Student: The target is the ribonuclease P protein component from a Flavobacteriales bacterium: MSKHTFGKSHRLKSKKQIEWLFVEGNSFIEFPLRVVWLCTEATESSVQIAFSISKKSLPKAVHRNHVKRLLRDSYRRQNQALKSMVHEKGKQLQMMFIFLDKQLWKYHDLDNKISVTLKRLQEEL

The starting nanobody, numbered sequentially along its chain, is: QVKLEESGGGLVQAGRSLRLSCAASEHFSSFYFMGWFRQAPGKERESVAVINIVKDRISYADSVKGRFTISRDNAKKTLYLQMNSLKPEDTAVYYCAALSKSDPAHLSWGQGTQVTVSS

Structure prediction before any mutation:
């Protein structure tokens, strides 16, 4: 039997976590990305990430899904140093990467921006 | 809807200075970020100088550090970019942009002002 509290708690915690990130989290712009992040002490280290793109920035869902796919792929390929640092420090890291541009970007250019963004995050931790 | 209007662009000789202005339709307390961006022909748009309004922190692109200064006048709802020691490489359309607290995933852009630096 699936726990009702587990499902609703996850959804409500996600909204509260996102609001908490915008209020209490640190933030910077590495255009075309806004990075919002919160780092806390944890018994088990973890890195959680969400990708977001406003309908005002990219009105067509196919474009938003395309950019999300590129960002996820680039992040997954490059996240090992960040994950290792968070693990070594015994921390939990919650992040949101928000795409801010009204234009699609080529994968190579987004990949370079993810690289710079992850290095900048490691300097901020 | 936030409206931003840039002014102060133009043609200027290398080594000279320009000051850009951006009038905002809302008080800066409504924003998470406000800043200047630029795009040269054939290149990607890049941040030049960005203020984190909430944390009161300023970031500059490495290429402009020591030459450009971002500032603001809260009463006039105006953001400034003082550009000293201009180089031909600074030639671009300069945009003012703001990230509103009411729409934190969407940058509002001005229409841009051309800066051309001749050698």
């Amino acid at each position: 039997m699936s726990k009702h509290t587990f499902g609703k708690s996850h959804r409500l915690k996600s909204k509260k976590q996102i609001e908490w990130l915008f209020v209490e989290g640190n933030s910077f712009i590495e255009f075309p990305l806004r990075v919002v992040w919160l780092c806390t002490e944890a018994t088990e280290s973890s890195v959680q990430i969400a990708f977001s793109i406003s309908k005002k920035s990219l009105p067509k869902a196919v474009h938003r899904n395309h950019v999300k796919r590129l960002l996820r792929d680039s992040y997954r390929r490059q996240n090992q140093a960040l994950k290792s640092m968070v693990h070594e420090k015994g921390k939990q890291l919650q992040m949101m990467f928000i795409f801010l541009d009204k234009q699609l970007w080529k994968y190579h250019d987004l990949d370079n921006k993810i690289s710079v963004t992850l290095k900048r995050l490691q300097e901020e931790l | 809807q936030v409206k931003l209007e840039e002014s102060g662009g133009g043609l200027v000789q290398a080594g000279r200075s320009l000051r850009l202005s951006c009038a905002a339709s809302e008080h800066f307390s409504s924003f998470y970020f406000m800043g200047w961006f630029r795009q040269a022909p054939g290149k990607e748009r890049e941040s030049v100088a960005v203020i984190n309004i909430v944390k009161d922190r300023i970031s500059y692109a490495d290429s402009v550090k020591g030459r450009f200064t971002i500032s603001r006048d809260n009463a006039k709802k105006t953001l400034y970019l003082q550009m000293n020691s201009l180089k031909p490489e600074d030639t671009a359309v300069y945009y003012c942009a703001a990230l509103s607290k009411s729409d934190p995933a969407h940058l509002s852009w001005g229409q841009g002002t051309q800066v051309t630096v001749s050698s």

Tutor: The structures and binding effects here are all model predictions, so experiments might show something different.

Student: Do the binder mutations V50->M, K55->T, A105->S and H106->Y together weaken binding? V50 grazes target I29, K55 has no steady partner, A105 brushes the area around target I98, and H106 rests against target K56.

Tutor: Yes, they are predicted to, so the starting design stays. M50 packs against target I29, and Y106 keeps target K56 while adding S57 and a hydrogen bond to K102. T55 and S105 change little. Elsewhere, binder R45 leaves target F31, and binder N52 loses its hydrogen bond to the backbone of target S27. Those losses may outweigh the gains, but no single mutation can be blamed.

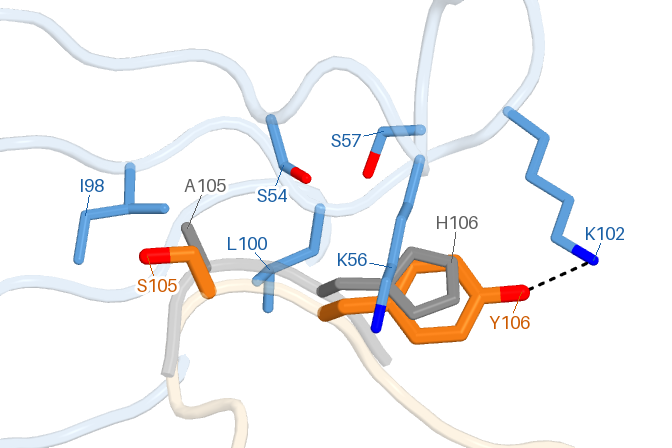
H106->Y and A105->S are shown near target K56, S57, I98 and K102, with old side chains gray, new ones orange and target residues blue. Only one of the repeated predictions is pictured each time, with dashes for its possible hydrogen bonds; the discussion ignores those that don't recur across predictions.

Student: In CDR3, binder L99 lies against target R34. Does L99->I compromise recognition of the target?

Tutor: No, predicted recognition improves, and this mutant becomes the best design so far. I99 packs against target L100 instead. Isoleucine branches closer to the backbone, which may position it well for this hydrophobic neighbor.

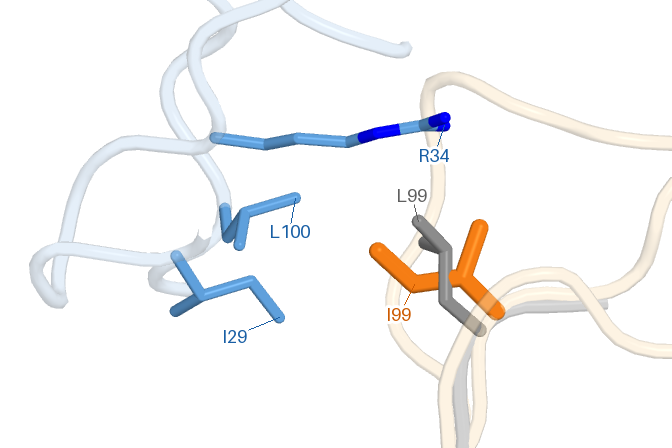
L99->I is shown with target I29, R34 and L100.

Student: F33, in the binder's CDR1, sits against target S27, F28, I29 and R34. F33->W: good idea or bad idea for binding?

Tutor: Bad idea; predicted binding drops sharply. The model cannot place the mutant reliably, so there are no new contacts to read. The double ring may be too large for the site.

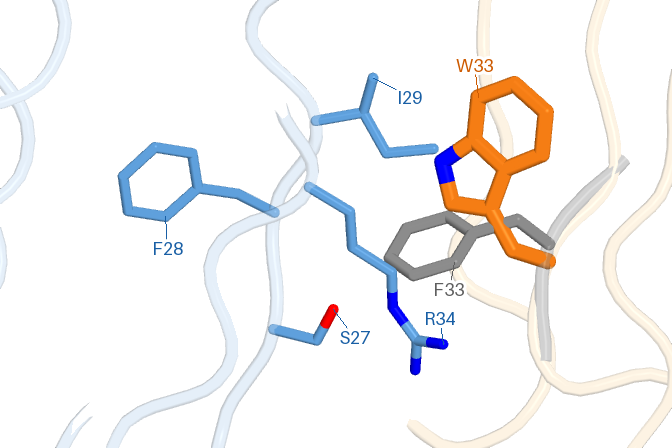
F33->W is shown with target S27, F28, I29 and R34.

Student: How should F33->H, which replaces the same ring on the same patch, rank against the best design so far?

Tutor: About level in predicted binding, so F33 stays. H33 keeps those partners and hydrogen bonds to target S27. Binder S59 also bonds to target R120, and binder I99 reaches target R34. A compact, flat ring seems able to stand in for phenylalanine, with its new bond perhaps offsetting the cost of burying polar atoms.

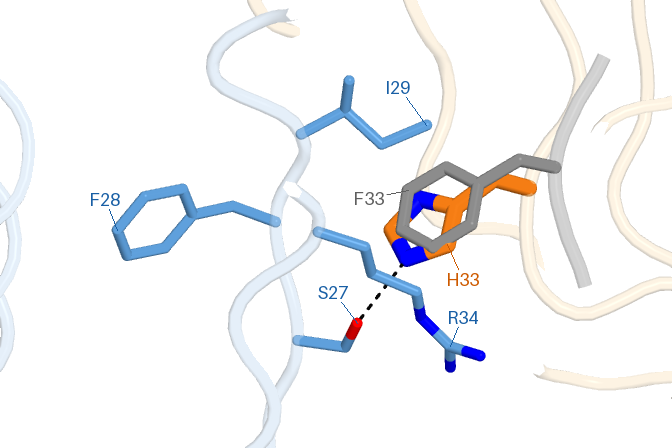
F33->H is shown beside target S27, F28, I29 and R34.

Student: Does combining Y32->F, F33->G, N52->D and L107->Y weaken binding? Besides F33 on its patch, binder Y32 meets target R34, N52 bonds to the target's S27 backbone, and L107 lies against target F31 and L100.

Tutor: Yes, the prediction is far worse, with no dependable bound arrangement. Glycine removes the side chain at 33 and could leave a hollow, but the other mutations may contribute too.

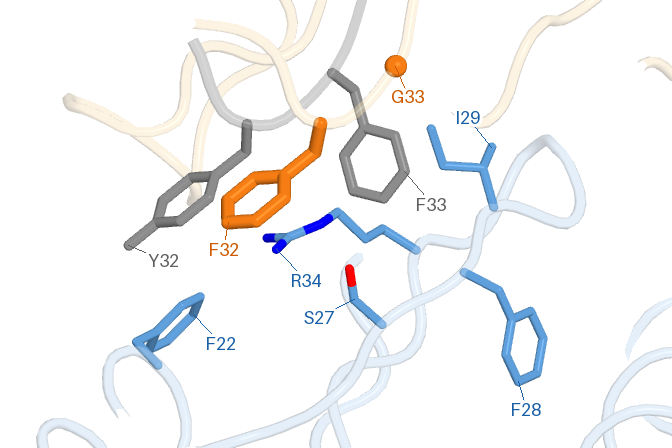
F33->G and Y32->F are shown with target F22, S27, F28, I29 and R34.

Student: Binder A105, in CDR3, only skims target S52, S54, I98 and L100. Does A105->S compromise recognition?

Tutor: No, predicted recognition is essentially unaffected, and alanine stays. Serine skims the same residues plus target F22. It is probably too small a change to engage that surface.

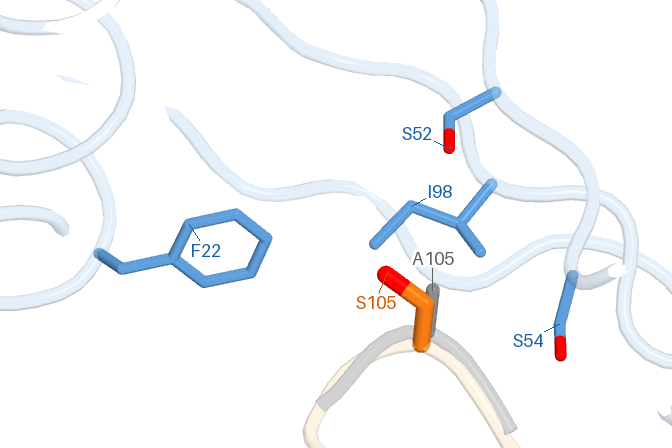
A105->S is shown with target F22, S52, S54 and I98.

Student: F33->L, S59->T, D103->Y and P104->V: good idea or bad? F33 covers its usual patch, S59 grazes target R120, and D103 forms a salt bridge with target K56. P104 touches target F22, and its backbone hydrogen bonds to target R34.

Tutor: Bad idea; modelled binding falls steeply, and no convincing complex emerges. The mutant gives up a ring at 33, a negative charge at 103 and proline's rigidity at 104, any of which could matter.

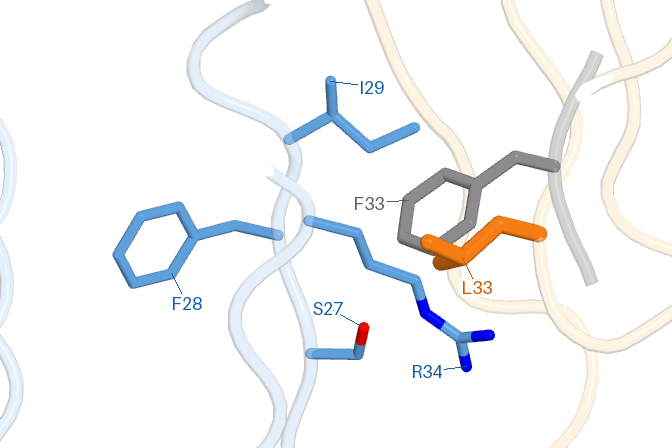
F33->L is shown with target S27, F28, I29 and R34.

Student: Where does a mutant with F33->E, V50->Y, A105->V and H106->P rank? F33 spans target S27 to I29 and R34, V50 and A105 make only glancing contacts, and H106 touches target K56 and hydrogen bonds to target S57.

Tutor: Far below the best design so far in predicted binding. E33 bonds to target S27 and forms a salt bridge with target R34, Y50 bonds to the target backbone at S27 and F28, and V105 and P106 reach target S54. However, binder Y32, N52 and I99 lose their respective contacts with target R34, S27 and L100. New polar pairs may not repay the cost of shedding water and disturbing the existing fit.

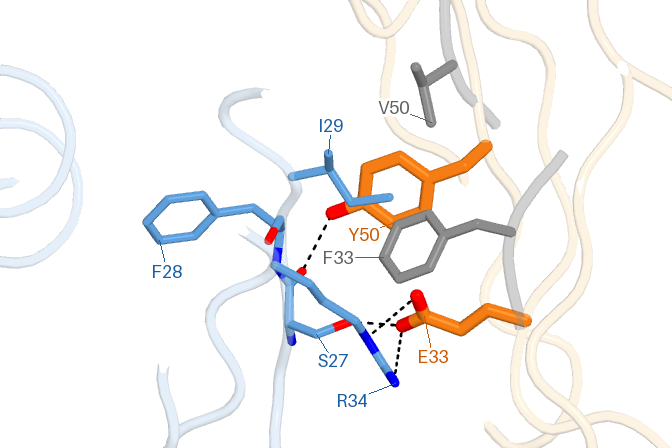
F33->E and V50->Y are shown with target S27, F28, I29 and R34.

Student: Do F33->T, D103->N, A105->N and L107->I weaken binding? They replace the ring beside target I29, the charge paired with target K56, the alanine near target I98 and the leucine on target F31 and L100.

Tutor: Yes, by a wide predicted margin. T33, N103 and N105 make only faint contacts, and I107 keeps target L100 but loses F31. Binder Y32 and I99 lose packing too. New hydrogen bonds from binder N52 and K55 apparently cannot make up for the looser fit and missing salt bridge.

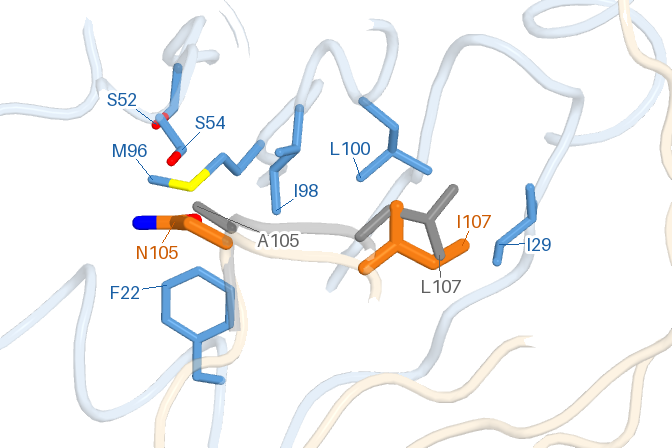
A105->N and L107->I are shown with target F22, I29, M96, I98 and L100.

Student: Does the set N52->Y, S59->G, D103->W and A105->E compromise recognition? Binder N52 and D103 hold target S27 and K56, while S59 and A105 lightly touch target R120 and the I98 area.

Tutor: Yes, predicted recognition is severely compromised, and the binder's placement is uncertain. Bulky rings replace polar anchors, and a charge is introduced near a largely hydrophobic surface. Either could hurt, and this mutant cannot separate them.

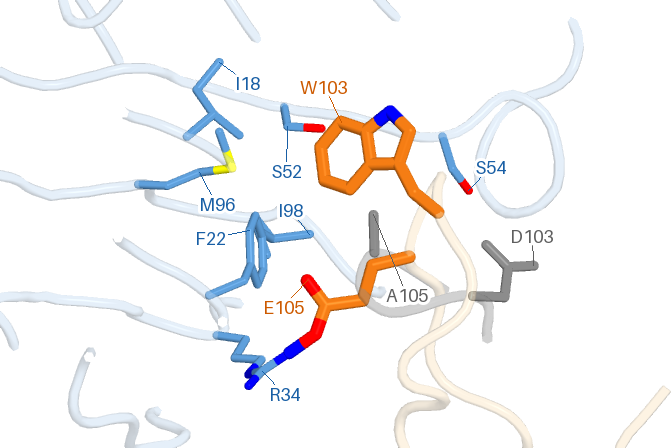
A105->E and D103->W are shown with target I18, F22, R34, M96 and I98.

Student: What about F33->L alone, at the spot facing target S27, F28, I29 and R34: good idea or bad?

Tutor: Bad idea; predicted binding drops. L33 loses target F28 and keeps the rest, and contacts gained by binder F37, S59 and I99 do not compensate. Since histidine is tolerated here, a flat shape seems to count for more than hydrophobicity alone.

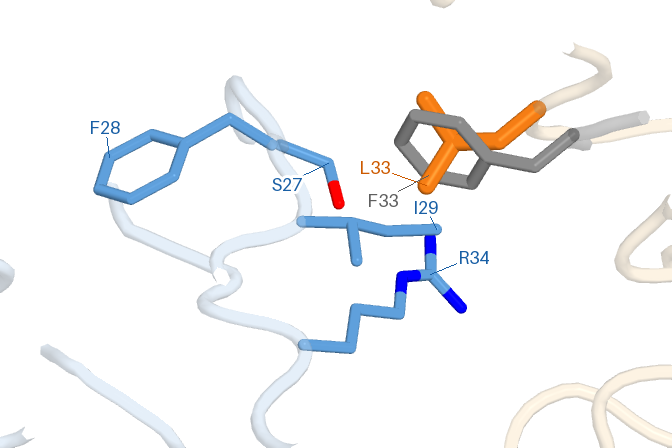
F33->L is shown beside target S27, F28, I29 and R34.

Student: Binder L107, in CDR3, nestles against target F31 and L100. How does L107->W rank?

Tutor: Far below the best design so far in the predictions, with no trustworthy docking. Tryptophan is hydrophobic too, so the likely problem is its bulk or rigid shape.

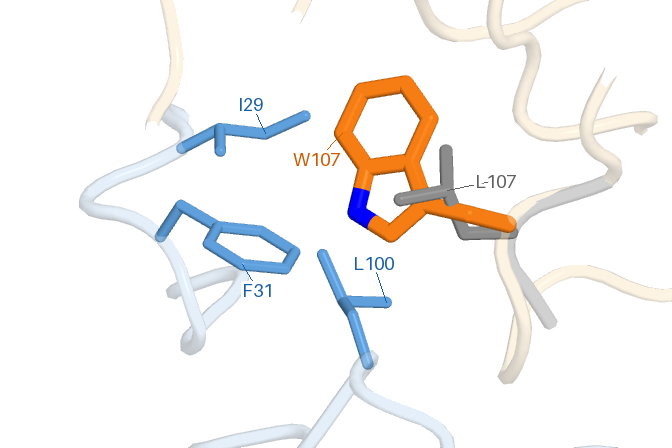
L107->W, laid onto the earlier design's pose, is shown with target I29, F31 and L100.

Student: Do Y32->F, F33->Y, S59->N and P104->E weaken binding? Binder Y32, F33 and P104 all contact target R34, and S59 grazes target R120.

Tutor: Yes, computed binding is much weaker. Y33 hydrogen bonds to target S27 and the backbone of S27 and F28, while E104 and N59 keep their predecessors' contacts. But F32 loosens from target R34, and binder N52 loses its bond to target S27. The hydroxyl of Y33 might compete with N52, though its effect is not isolated.

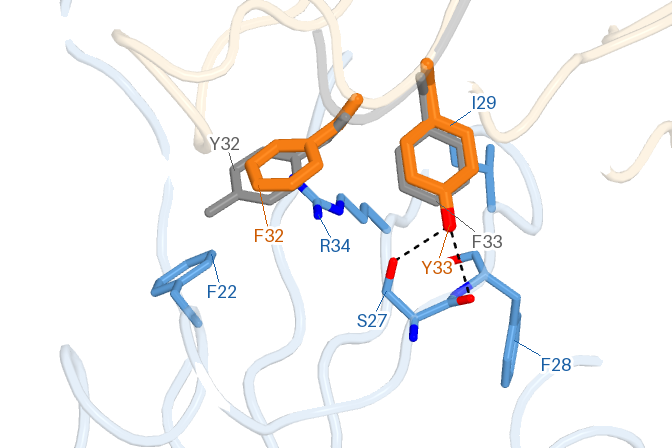
F33->Y and Y32->F are shown with target F22, S27, F28, I29 and R34.

Student: Is recognition compromised by V50->N, N52->G, P104->V and H106->F? V50 brushes target I29, N52 bonds to target S27, P104 meets target F22 and R34, and H106 meets target K56 and S57.

Tutor: Yes, heavily, according to the model. F106 spreads over target S54, K56, S57 and K102, and binder K55 pairs with target E24. Yet N50 and G52 have no steady partners, V104 lacks the backbone bond to target R34, and binder F33 slips off target S27 and F28. This suggests a shifted, less favorable fit.

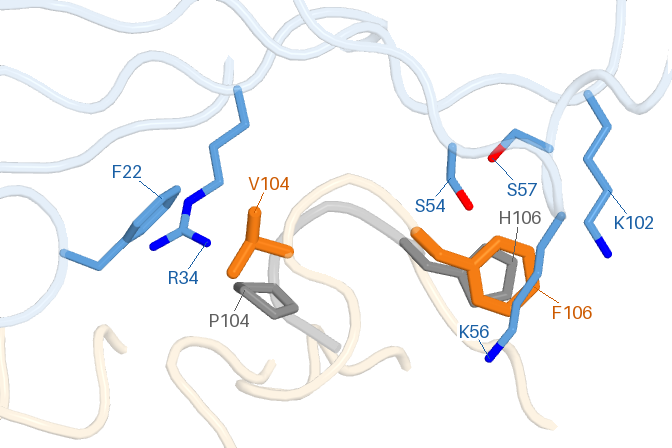
H106->F and P104->V are shown with target F22, R34, S54, K56, S57 and K102.

Student: F33->Q, again replacing the ring on target S27, F28, I29 and R34: good idea or bad?

Tutor: Bad idea; expected binding plunges, and the model settles on no reliable arrangement. Glutamine can hydrogen bond much as histidine does, but it is flexible, which again points to the value of a compact ring.

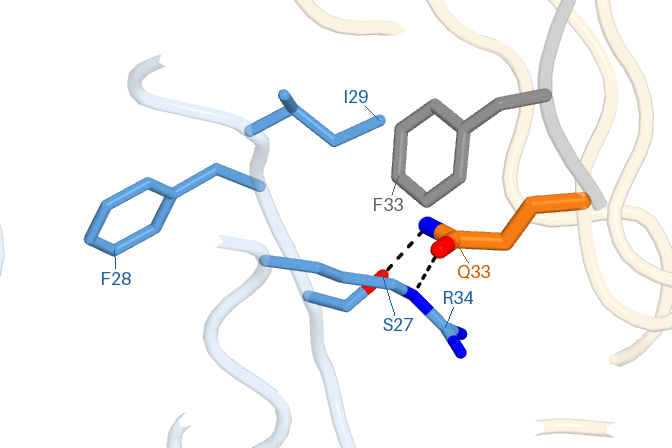
F33->Q is shown with target S27, F28, I29 and R34.

Student: Binder H106 leans on target K56 and hydrogen bonds to target S57. How does H106->Y rank on its own?

Tutor: Above the best design so far in predicted binding, so it is carried forward with I99. Y106 gives up that bond and packs against target S54 and K56, where a larger ring may cover the loop better. The first mutant also carries this mutation, so a losing combination can contain a change that helps in another setting.

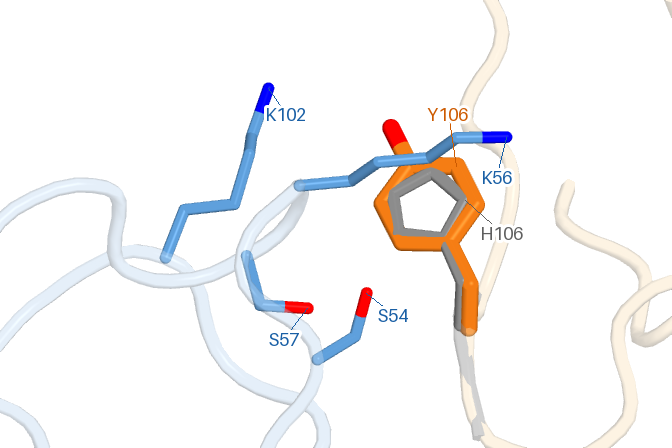
H106->Y is shown with target S54, K56, S57 and K102.

Student: Binder I99 sits against target L100. Does I99->T weaken binding?

Tutor: Yes, it is predicted to, so I99 stays. T99 loses target L100 and only grazes target R34. Threonine branches like isoleucine but is smaller and polar, so branching without hydrophobic reach seems insufficient.

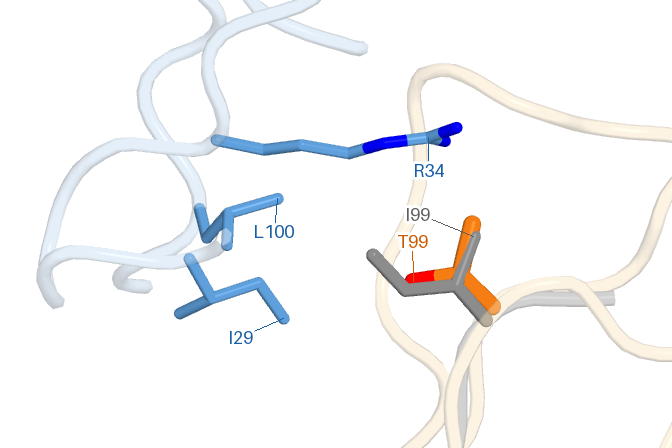
I99->T is shown with target I29, R34 and L100.

Student: Do F33->H, M34->I, K55->R and A105->Y compromise recognition? F33 occupies its usual patch, binder M34 has no steady target contact, K55 grazes target N26, and A105 now rests on target I98.

Tutor: No, predicted recognition improves, and all four are kept. Y105 packs against target F22, S52, M96 and I98. R55 hydrogen bonds to target N26 and the backbone of target E24 and G25. H33 keeps its patch and bonds to target S27, while I34 still has no steady partner. Since F33->H alone is neutral in an earlier design, the fuller packing at 105 and the bonds at 55 are plausible causes, but neither is isolated.

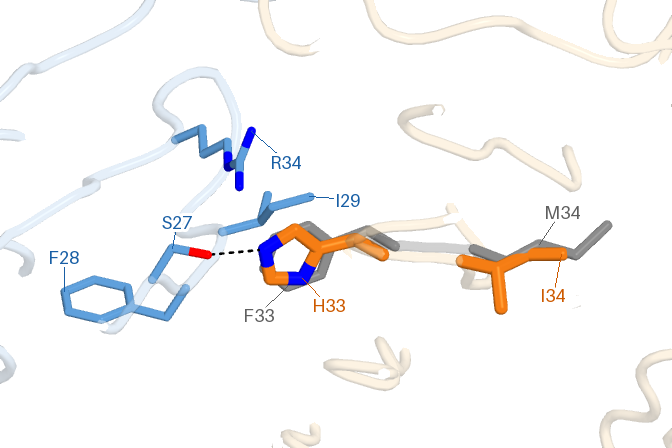
F33->H and M34->I are shown with target S27, F28, I29 and R34.

Student: Which design is best overall?

Tutor: The one carrying F33->H, M34->I, K55->R, L99->I, A105->Y and H106->Y. Its predicted binding is far better than the starting design's, and its interface is modelled with confidence: QVKLEESGGGLVQAGRSLRLSCAASEHFSSFYHIGWFRQAPGKERESVAVINIVRDRISYADSVKGRFTISRDNAKKTLYLQMNSLKPEDTAVYYCAAISKSDPYYLSWGQGTQVTVSS

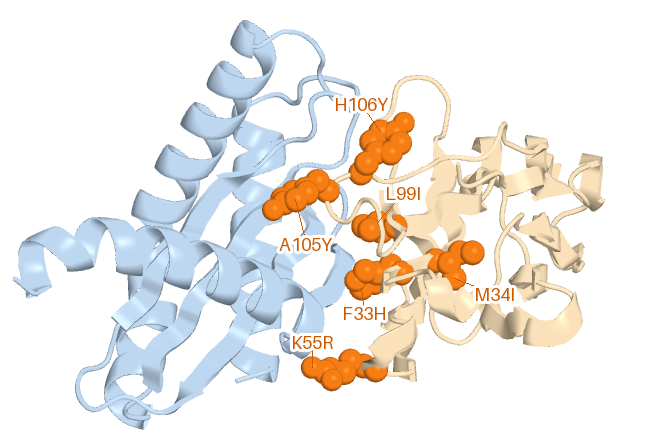
The whole final complex is shown with the target pale blue, the binder pale orange and the side chains that differ from the start as orange spheres.

Student: So what does this target want from a binder?

Tutor: The predictions favor a compact ring, phenylalanine or histidine, at binder position 33, against target S27 to I29 and R34. In CDR3 they favor isoleucine at 99 beside target L100, tyrosine at 106 along target S54 and K56, and leucine at 107 against target F31 and L100.

With evidence only from combined mutations, they also favor tyrosine at 105 on the hydrophobic surface around target I98, and arginine at 55 bonding to target E24 through N26. Similar evidence supports keeping binder N52 for the target's S27 backbone, D103 for target K56, and Y32 and P104 for target R34.

They disfavor tryptophan at 33 or 107, a side chain without a ring at 33, and a small polar one at 99. They also argue against adding hydrogen bonds or salt bridges at the expense of the existing contacts around target S27 and R34.